# Substitutions in a nanobody against a VapC toxin

The target is a type II toxin-antitoxin system VapC family toxin from Cyanophyceae.

Target sequence: MSHKKAYIDSGVLITAFQGIQSASIKAYQILNDENRQFASSRFVQLEVLPKATFNKQQEEIEFYETFFLAVNYWATDLEKIIQNAHEIAGTYGLAAMDALHVAAALQIRPLA

Starting nanobody, numbered sequentially rather than by an antibody scheme: EVQLVESGGGLVQAGGSLRLSCVASGITLGSYYLAWYRQPPGNERDWVATIFLSRKIIADSVKGRFTVSRDNAKNTLYLQMNSLEPEDTATYYCWDLSNKIWGQGTLVTVSS

Every structure and binding outcome here is a computer prediction, not a measurement.

1. If the binder carried isoleucine in place of Leu53 and alanine in place of Trp95, would its predicted binding get stronger? No, it would weaken. In the starting nanobody, Leu53 rests against the target's Tyr28, Leu31 and Asn32, while Trp95 hydrogen-bonds to target Glu62. Alanine cannot make that bond, but the variant has no reliable pose and either substitution could be responsible.

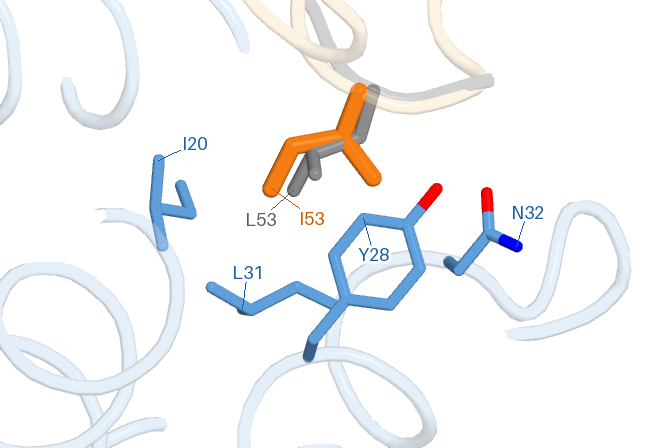
Isoleucine in place of Leu53 near target Tyr28, Leu31 and Asn32, with the old side chain gray, the new one orange and target residues blue. In every panel, a dashed line is a polar contact in that particular model; the text goes by what most predictions agree on, which may be fewer bonds.

2. Is the design with isoleucine in place of Phe52 and methionine in place of Ile57 predicted to bind more strongly? No, it appears weaker, and its placement is uncertain. In the binder's CDR2 loop, Phe52 lies against the target's Phe63, Thr66 and Phe67, and Ile57 meets target Leu69. Isoleucine may be too small to cover that aromatic patch.

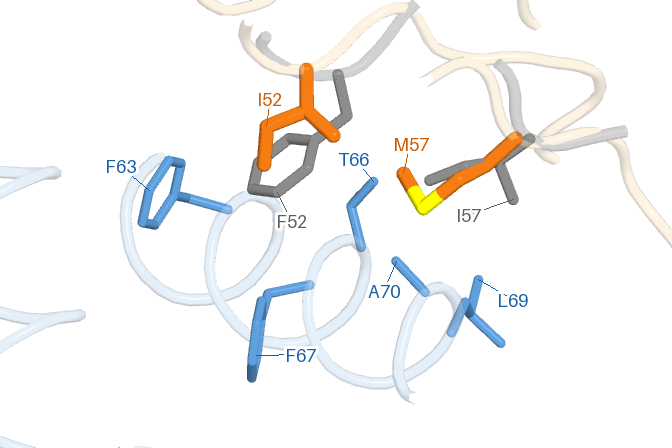
Isoleucine in place of Phe52 and methionine in place of Ile57, beside target Phe63, Phe67 and Leu69.

3. Are alanine in place of Tyr32 and tryptophan in place of Arg55 together beneficial, detrimental or neutral? Neutral, the prediction says. Alanine gives up Tyr32's contacts with target Ile20, Tyr28 and Phe63, and the binder's Phe52 loses some packing. Tryptophan keeps Arg55's contact with target Phe38, hydrogen-bonds to the backbone of Leu31 instead of Arg36, and leans on Leu31 and Phe67. Gains and losses may cancel, and the starting nanobody remains the current lead.

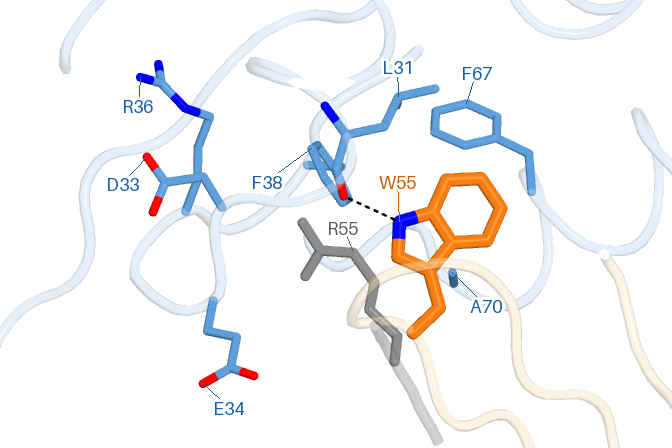
Tryptophan in place of Arg55, among target Leu31, Arg36, Phe38 and Phe67.

4. Would tryptophan in place of Tyr33 strengthen binding? No, predicted binding weakens instead. This CDR1 tyrosine sits against the target's Glu62 and Thr66 and hydrogen-bonds to both. The larger double ring may not fit beside that helix, though there is no dependable pose to confirm it.

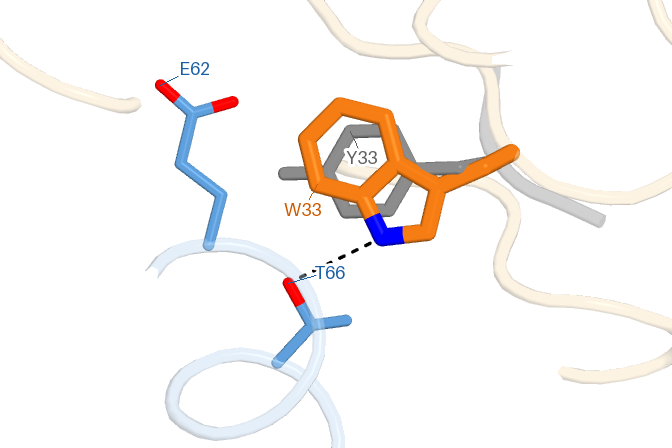
Tryptophan in place of Tyr33, next to target Glu62 and Thr66.

5. Is the design with phenylalanine in place of Tyr33 and arginine in place of Lys56 predicted to bind more strongly? Yes, it appears to, and both substitutions pass into the current lead. Phenylalanine loses the hydrogen bonds to target Glu62 and Thr66, but still touches both and adds Phe63. Neither residue at binder position 56 holds a steady contact, so better nonpolar packing at 33 is a plausible cause, though no design isolates it.

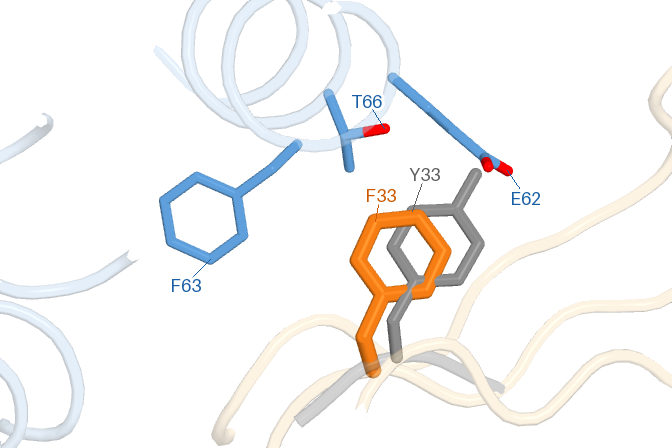
Phenylalanine in place of Tyr33, with target Glu62, Phe63 and Thr66.

6. Do tyrosines in place of both Phe52 and Arg55 help, hurt or make no difference? They hurt predicted binding badly, leaving no convincing pose. One adds a polar hydroxyl where Phe52 meets the target's Phe63 and Phe67. The other removes an arginine that hydrogen-bonds to the target backbone at Leu31, Asp33 and Arg36, a network tyrosine is unlikely to reproduce.

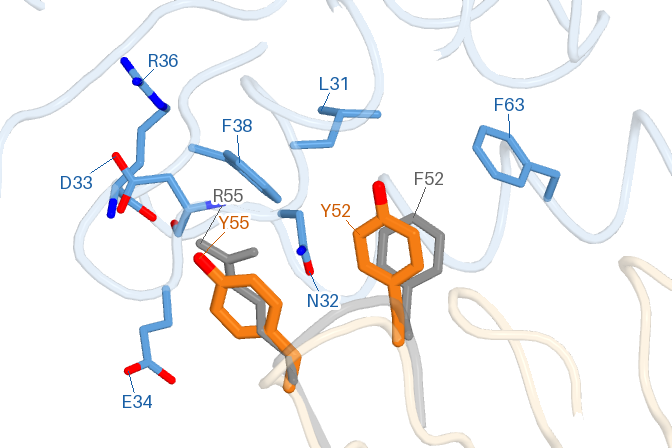
Tyrosines in place of Phe52 and Arg55, overlaid on the earlier pose near target Asp33, Arg36, Phe38 and Phe63.

7. With glutamate in place of Thr50 and isoleucine in place of Phe52, would binding get stronger? No, it is predicted to be much weaker. The binder's Thr50 only grazes target Thr66, beside the patch that Phe52 covers. The variant's placement is unclear, but it may bury a charge while giving up aromatic packing.

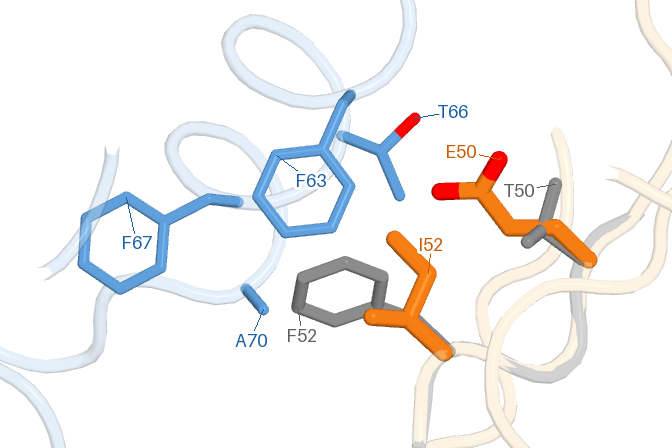
Glutamate in place of Thr50 and isoleucine in place of Phe52, overlaid on the earlier pose near target Phe63, Thr66 and Phe67.

8. Is the design with tyrosine in place of Phe52 and glycine in place of Leu53 expected to bind more tightly? No, it appears far weaker and cannot be placed reliably. Glycine removes the side chain that meets target Leu31 and Asn32 and may loosen CDR2. Tyrosine again brings a hydroxyl to a largely nonpolar patch.

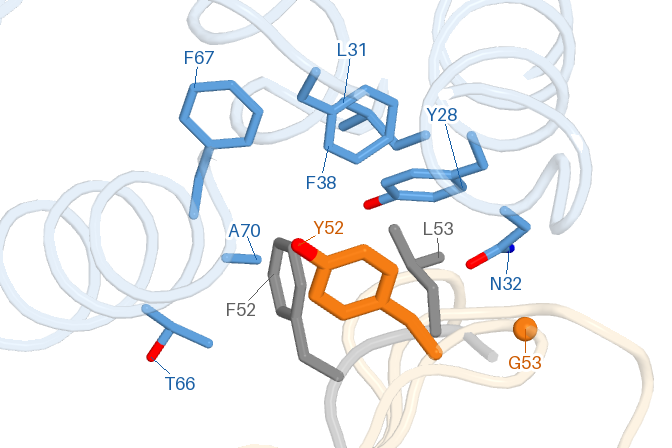
Tyrosine in place of Phe52 and glycine in place of Leu53, near target Leu31, Asn32, Thr66 and Phe67.

9. Are valine in place of Leu53 and isoleucine in place of Leu97 beneficial, detrimental or neutral? Strongly detrimental in the prediction, with no trustworthy pose. Leu53 touches the target's Leu31 and Asn32, and Leu97, in CDR3, touches its Glu59. Both replacements branch closer to the backbone, so shape and reach may matter as much as hydrophobicity.

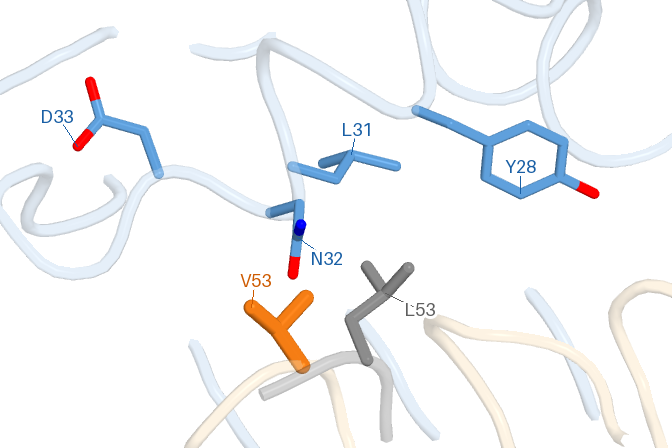
Valine in place of Leu53, beside target Tyr28, Leu31 and Asn32.

10. If the binder had valine in place of Ile57 and phenylalanine in place of Leu97, would it bind better? No, modelled binding falls sharply. Valine may stop short of target Leu69, which Ile57 reaches, and phenylalanine may crowd Leu97's spot against target Glu59. Without a settled pose, both ideas stay tentative.

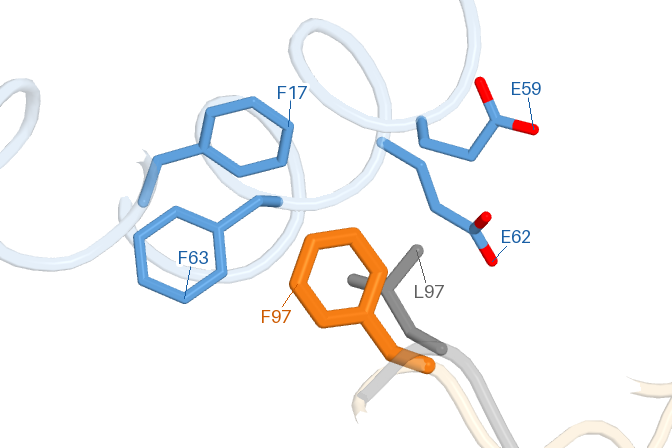
Phenylalanine in place of Leu97, overlaid on the earlier pose near target Phe17, Glu59 and Glu62.

11. Is the design with tryptophan in place of Tyr32 and tyrosine in place of Arg55 predicted to bind more strongly? No, it appears much weaker, with its position unresolved. Tyr32 rests on target Tyr28, while Arg55 bonds to the target backbone. Design 3 tolerates a ring at 55 alongside a small residue at 32, so the trouble may be bulk at 32, tyrosine specifically at 55, or both.

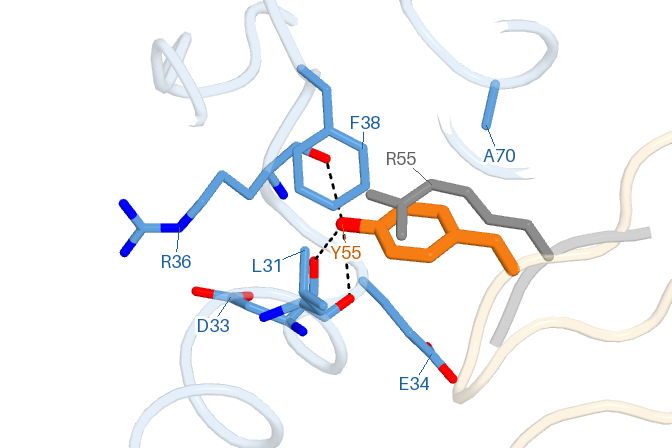
Tyrosine in place of Arg55, near target Leu31, Asp33, Arg36 and Phe38.

12. Is phenylalanine in place of Leu53 beneficial, detrimental or neutral? Beneficial, by a large predicted margin, and it joins the current lead. The ring keeps leucine's contacts with target Leu31 and Asn32 and adds Tyr28 and Phe63, probably filling the space between aromatic residues on two helices. Elsewhere, the binder's Thr50 and Ile57 settle against target Thr66, and its Lys100 gains a salt bridge to target Glu59.

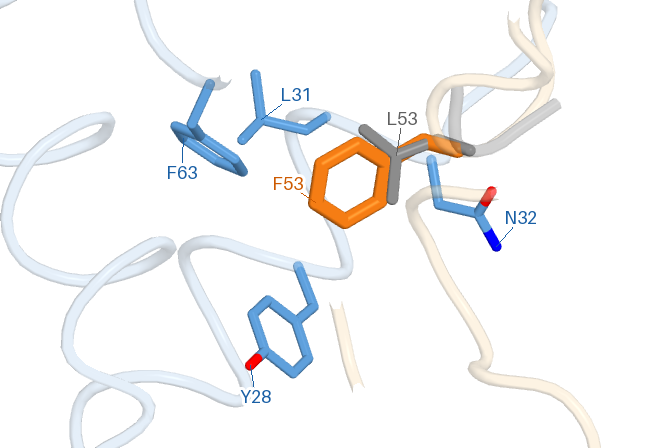
Phenylalanine in place of Leu53, among target Tyr28, Leu31, Asn32 and Phe63.

13. Would valine in place of Thr50 make binding stronger? No, predicted binding stays about the same, and the current lead keeps threonine. Valine only brushes target Thr66, where threonine sits closer, and the binder's Ile57 also loses touch with Thr66. Neither those contacts nor threonine's hydroxyl seems to contribute much.

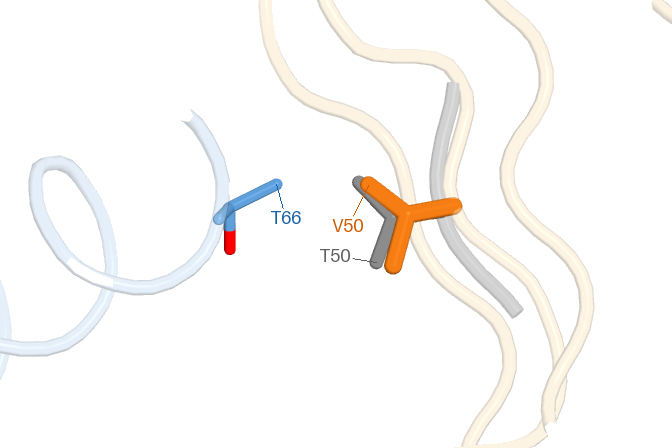
Valine in place of Thr50, next to target Thr66.

14. Is the design with arginine in place of Ser54 and lysine in place of Ile57 expected to bind more strongly? No, it appears far weaker and finds no clear pose. Ser54 hydrogen-bonds to target Asn32 and touches Glu34, while Ile57 covers target Thr66, Leu69 and Ala70. Arginine may be too large despite the nearby acid, and lysine's charge may not suit the nonpolar surface.

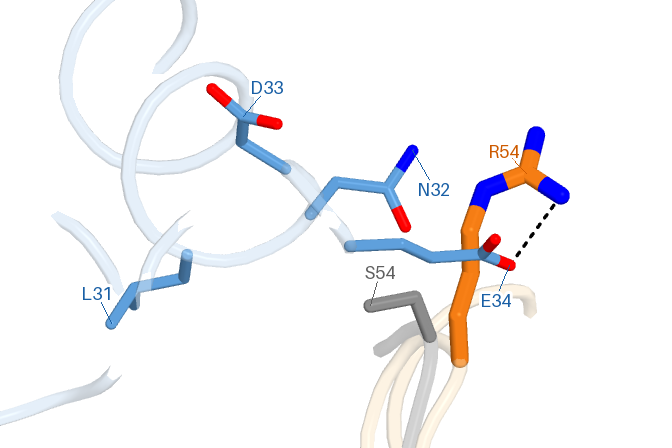
Arginine in place of Ser54, beside target Asn32, Asp33 and Glu34.

15. Do isoleucine in place of Phe33 and alanine in place of Ile57 help, hurt or change nothing? They greatly hurt computed binding. Phe33 meets the target's Glu62, Phe63 and Thr66, and Ile57 continues along that helix to Ala70. Shrinking both probably strips away packing, although the new geometry is uncertain.

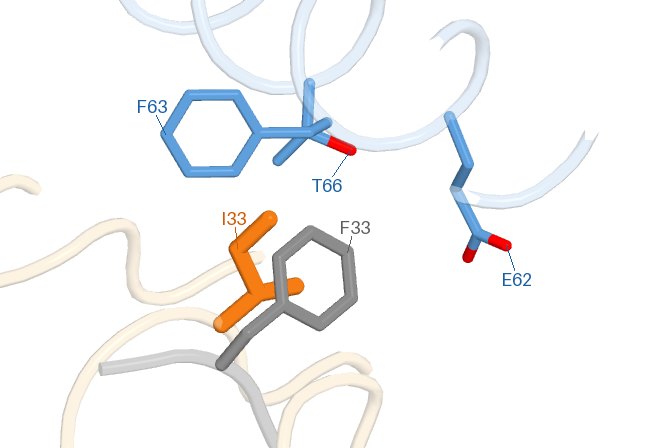
Isoleucine in place of Phe33, with target Glu62, Phe63 and Thr66.

16. If the binder carried serine in place of Phe53 and tyrosine in place of Arg55, would binding improve? No, it is predicted to drop steeply, with no credible pose. Serine is probably too small and polar to span target Tyr28 and Phe63 as Phe53 does. Arginine's bonds to the backbone of target Asp33 and Arg36 are presumably lost too.

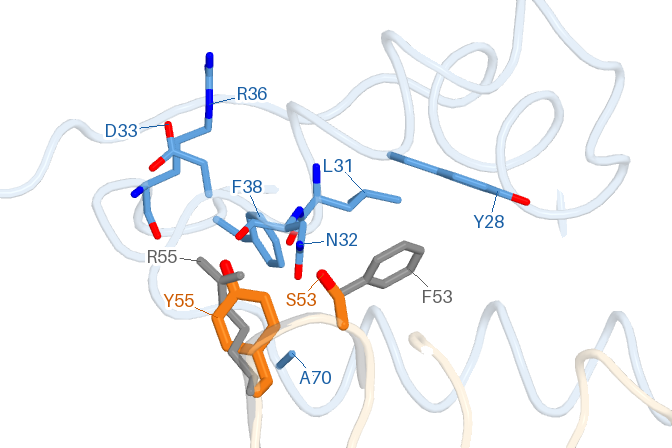
Serine in place of Phe53 and tyrosine in place of Arg55, overlaid on the earlier pose near target Tyr28, Leu31, Asp33 and Arg36.

17. Is the design with lysine in place of Leu97 predicted to bind more strongly? No, it appears much weaker. Lysine trades leucine's packing against target Glu59 and Glu62 for a salt bridge with Glu62. Meanwhile, the binder's Phe33, Trp47 and Thr50 lose contact with target Phe63, Leu69 and Thr66, respectively. The charge pair apparently cannot repay that lost packing.

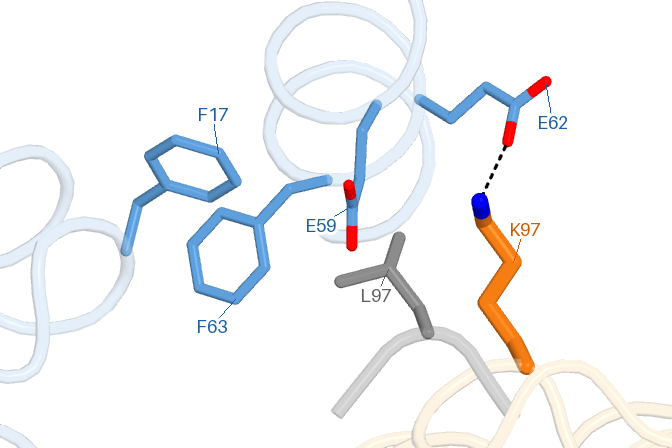
Lysine in place of Leu97, near target Phe17, Glu59, Glu62 and Phe63.

18. Is isoleucine in place of Phe52, on its own, beneficial, detrimental or neutral? Detrimental, according to the prediction. Isoleucine still touches target Thr66 and Phe67 but misses Phe63. The binder's Ser54 also loses a backbone hydrogen bond to target Asn32, and Ile57 slips off target Thr66, suggesting that the ring helps seat the whole loop.

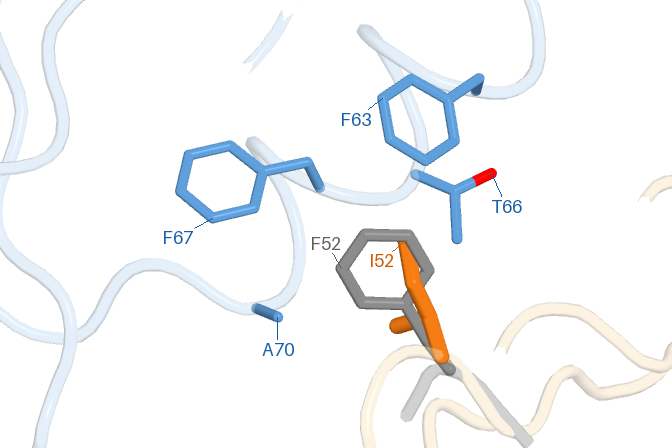
Isoleucine in place of Phe52, beside target Phe63, Thr66 and Phe67.

The best overall is design 12, predicted to bind far more strongly than the starting nanobody through a confidently modelled interface. It carries phenylalanine in place of Tyr33, arginine in place of Lys56 and phenylalanine in place of Leu53.

Final sequence: EVQLVESGGGLVQAGGSLRLSCVASGITLGSYFLAWYRQPPGNERDWVATIFFSRRIIADSVKGRFTVSRDNAKNTLYLQMNSLEPEDTATYYCWDLSNKIWGQGTLVTVSS

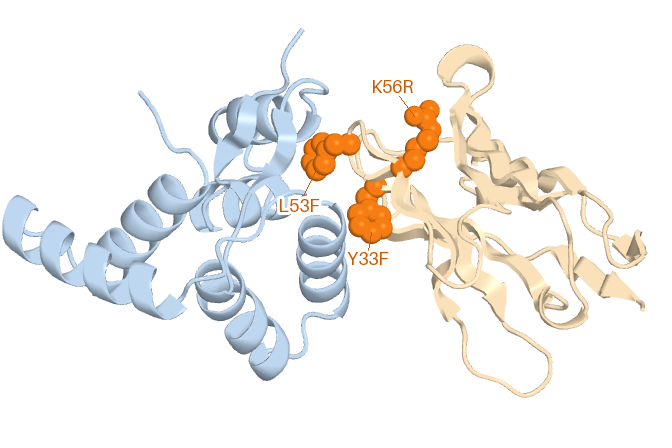
The whole final complex, with the target pale blue, the binder pale orange and the side chains that differ from the start as orange spheres.

Against this target, the predictions favor phenylalanines at binder positions 33, 52 and 53, all converging on the target's Phe63, with the clearest evidence at 52 and 53. Around them, they favor keeping aliphatic Ile57 and Leu97 against the target helix, and small Ser54 and long Arg55 for hydrogen bonds to the target backbone. The binder's Tyr37 and Trp95 bond to target Glu62, and its Lys100 pairs with target Glu59, though none of these is tested alone. Position 50 accepts threonine or valine.

The predictions argue against tryptophan at 33, isoleucine at 52 and lysine at 97, even with target glutamates close by. Tyrosine at 52 or 55, small residues at 53, and new charges at 50, 54 or 57 also look unfavorable, although each appears only alongside another substitution.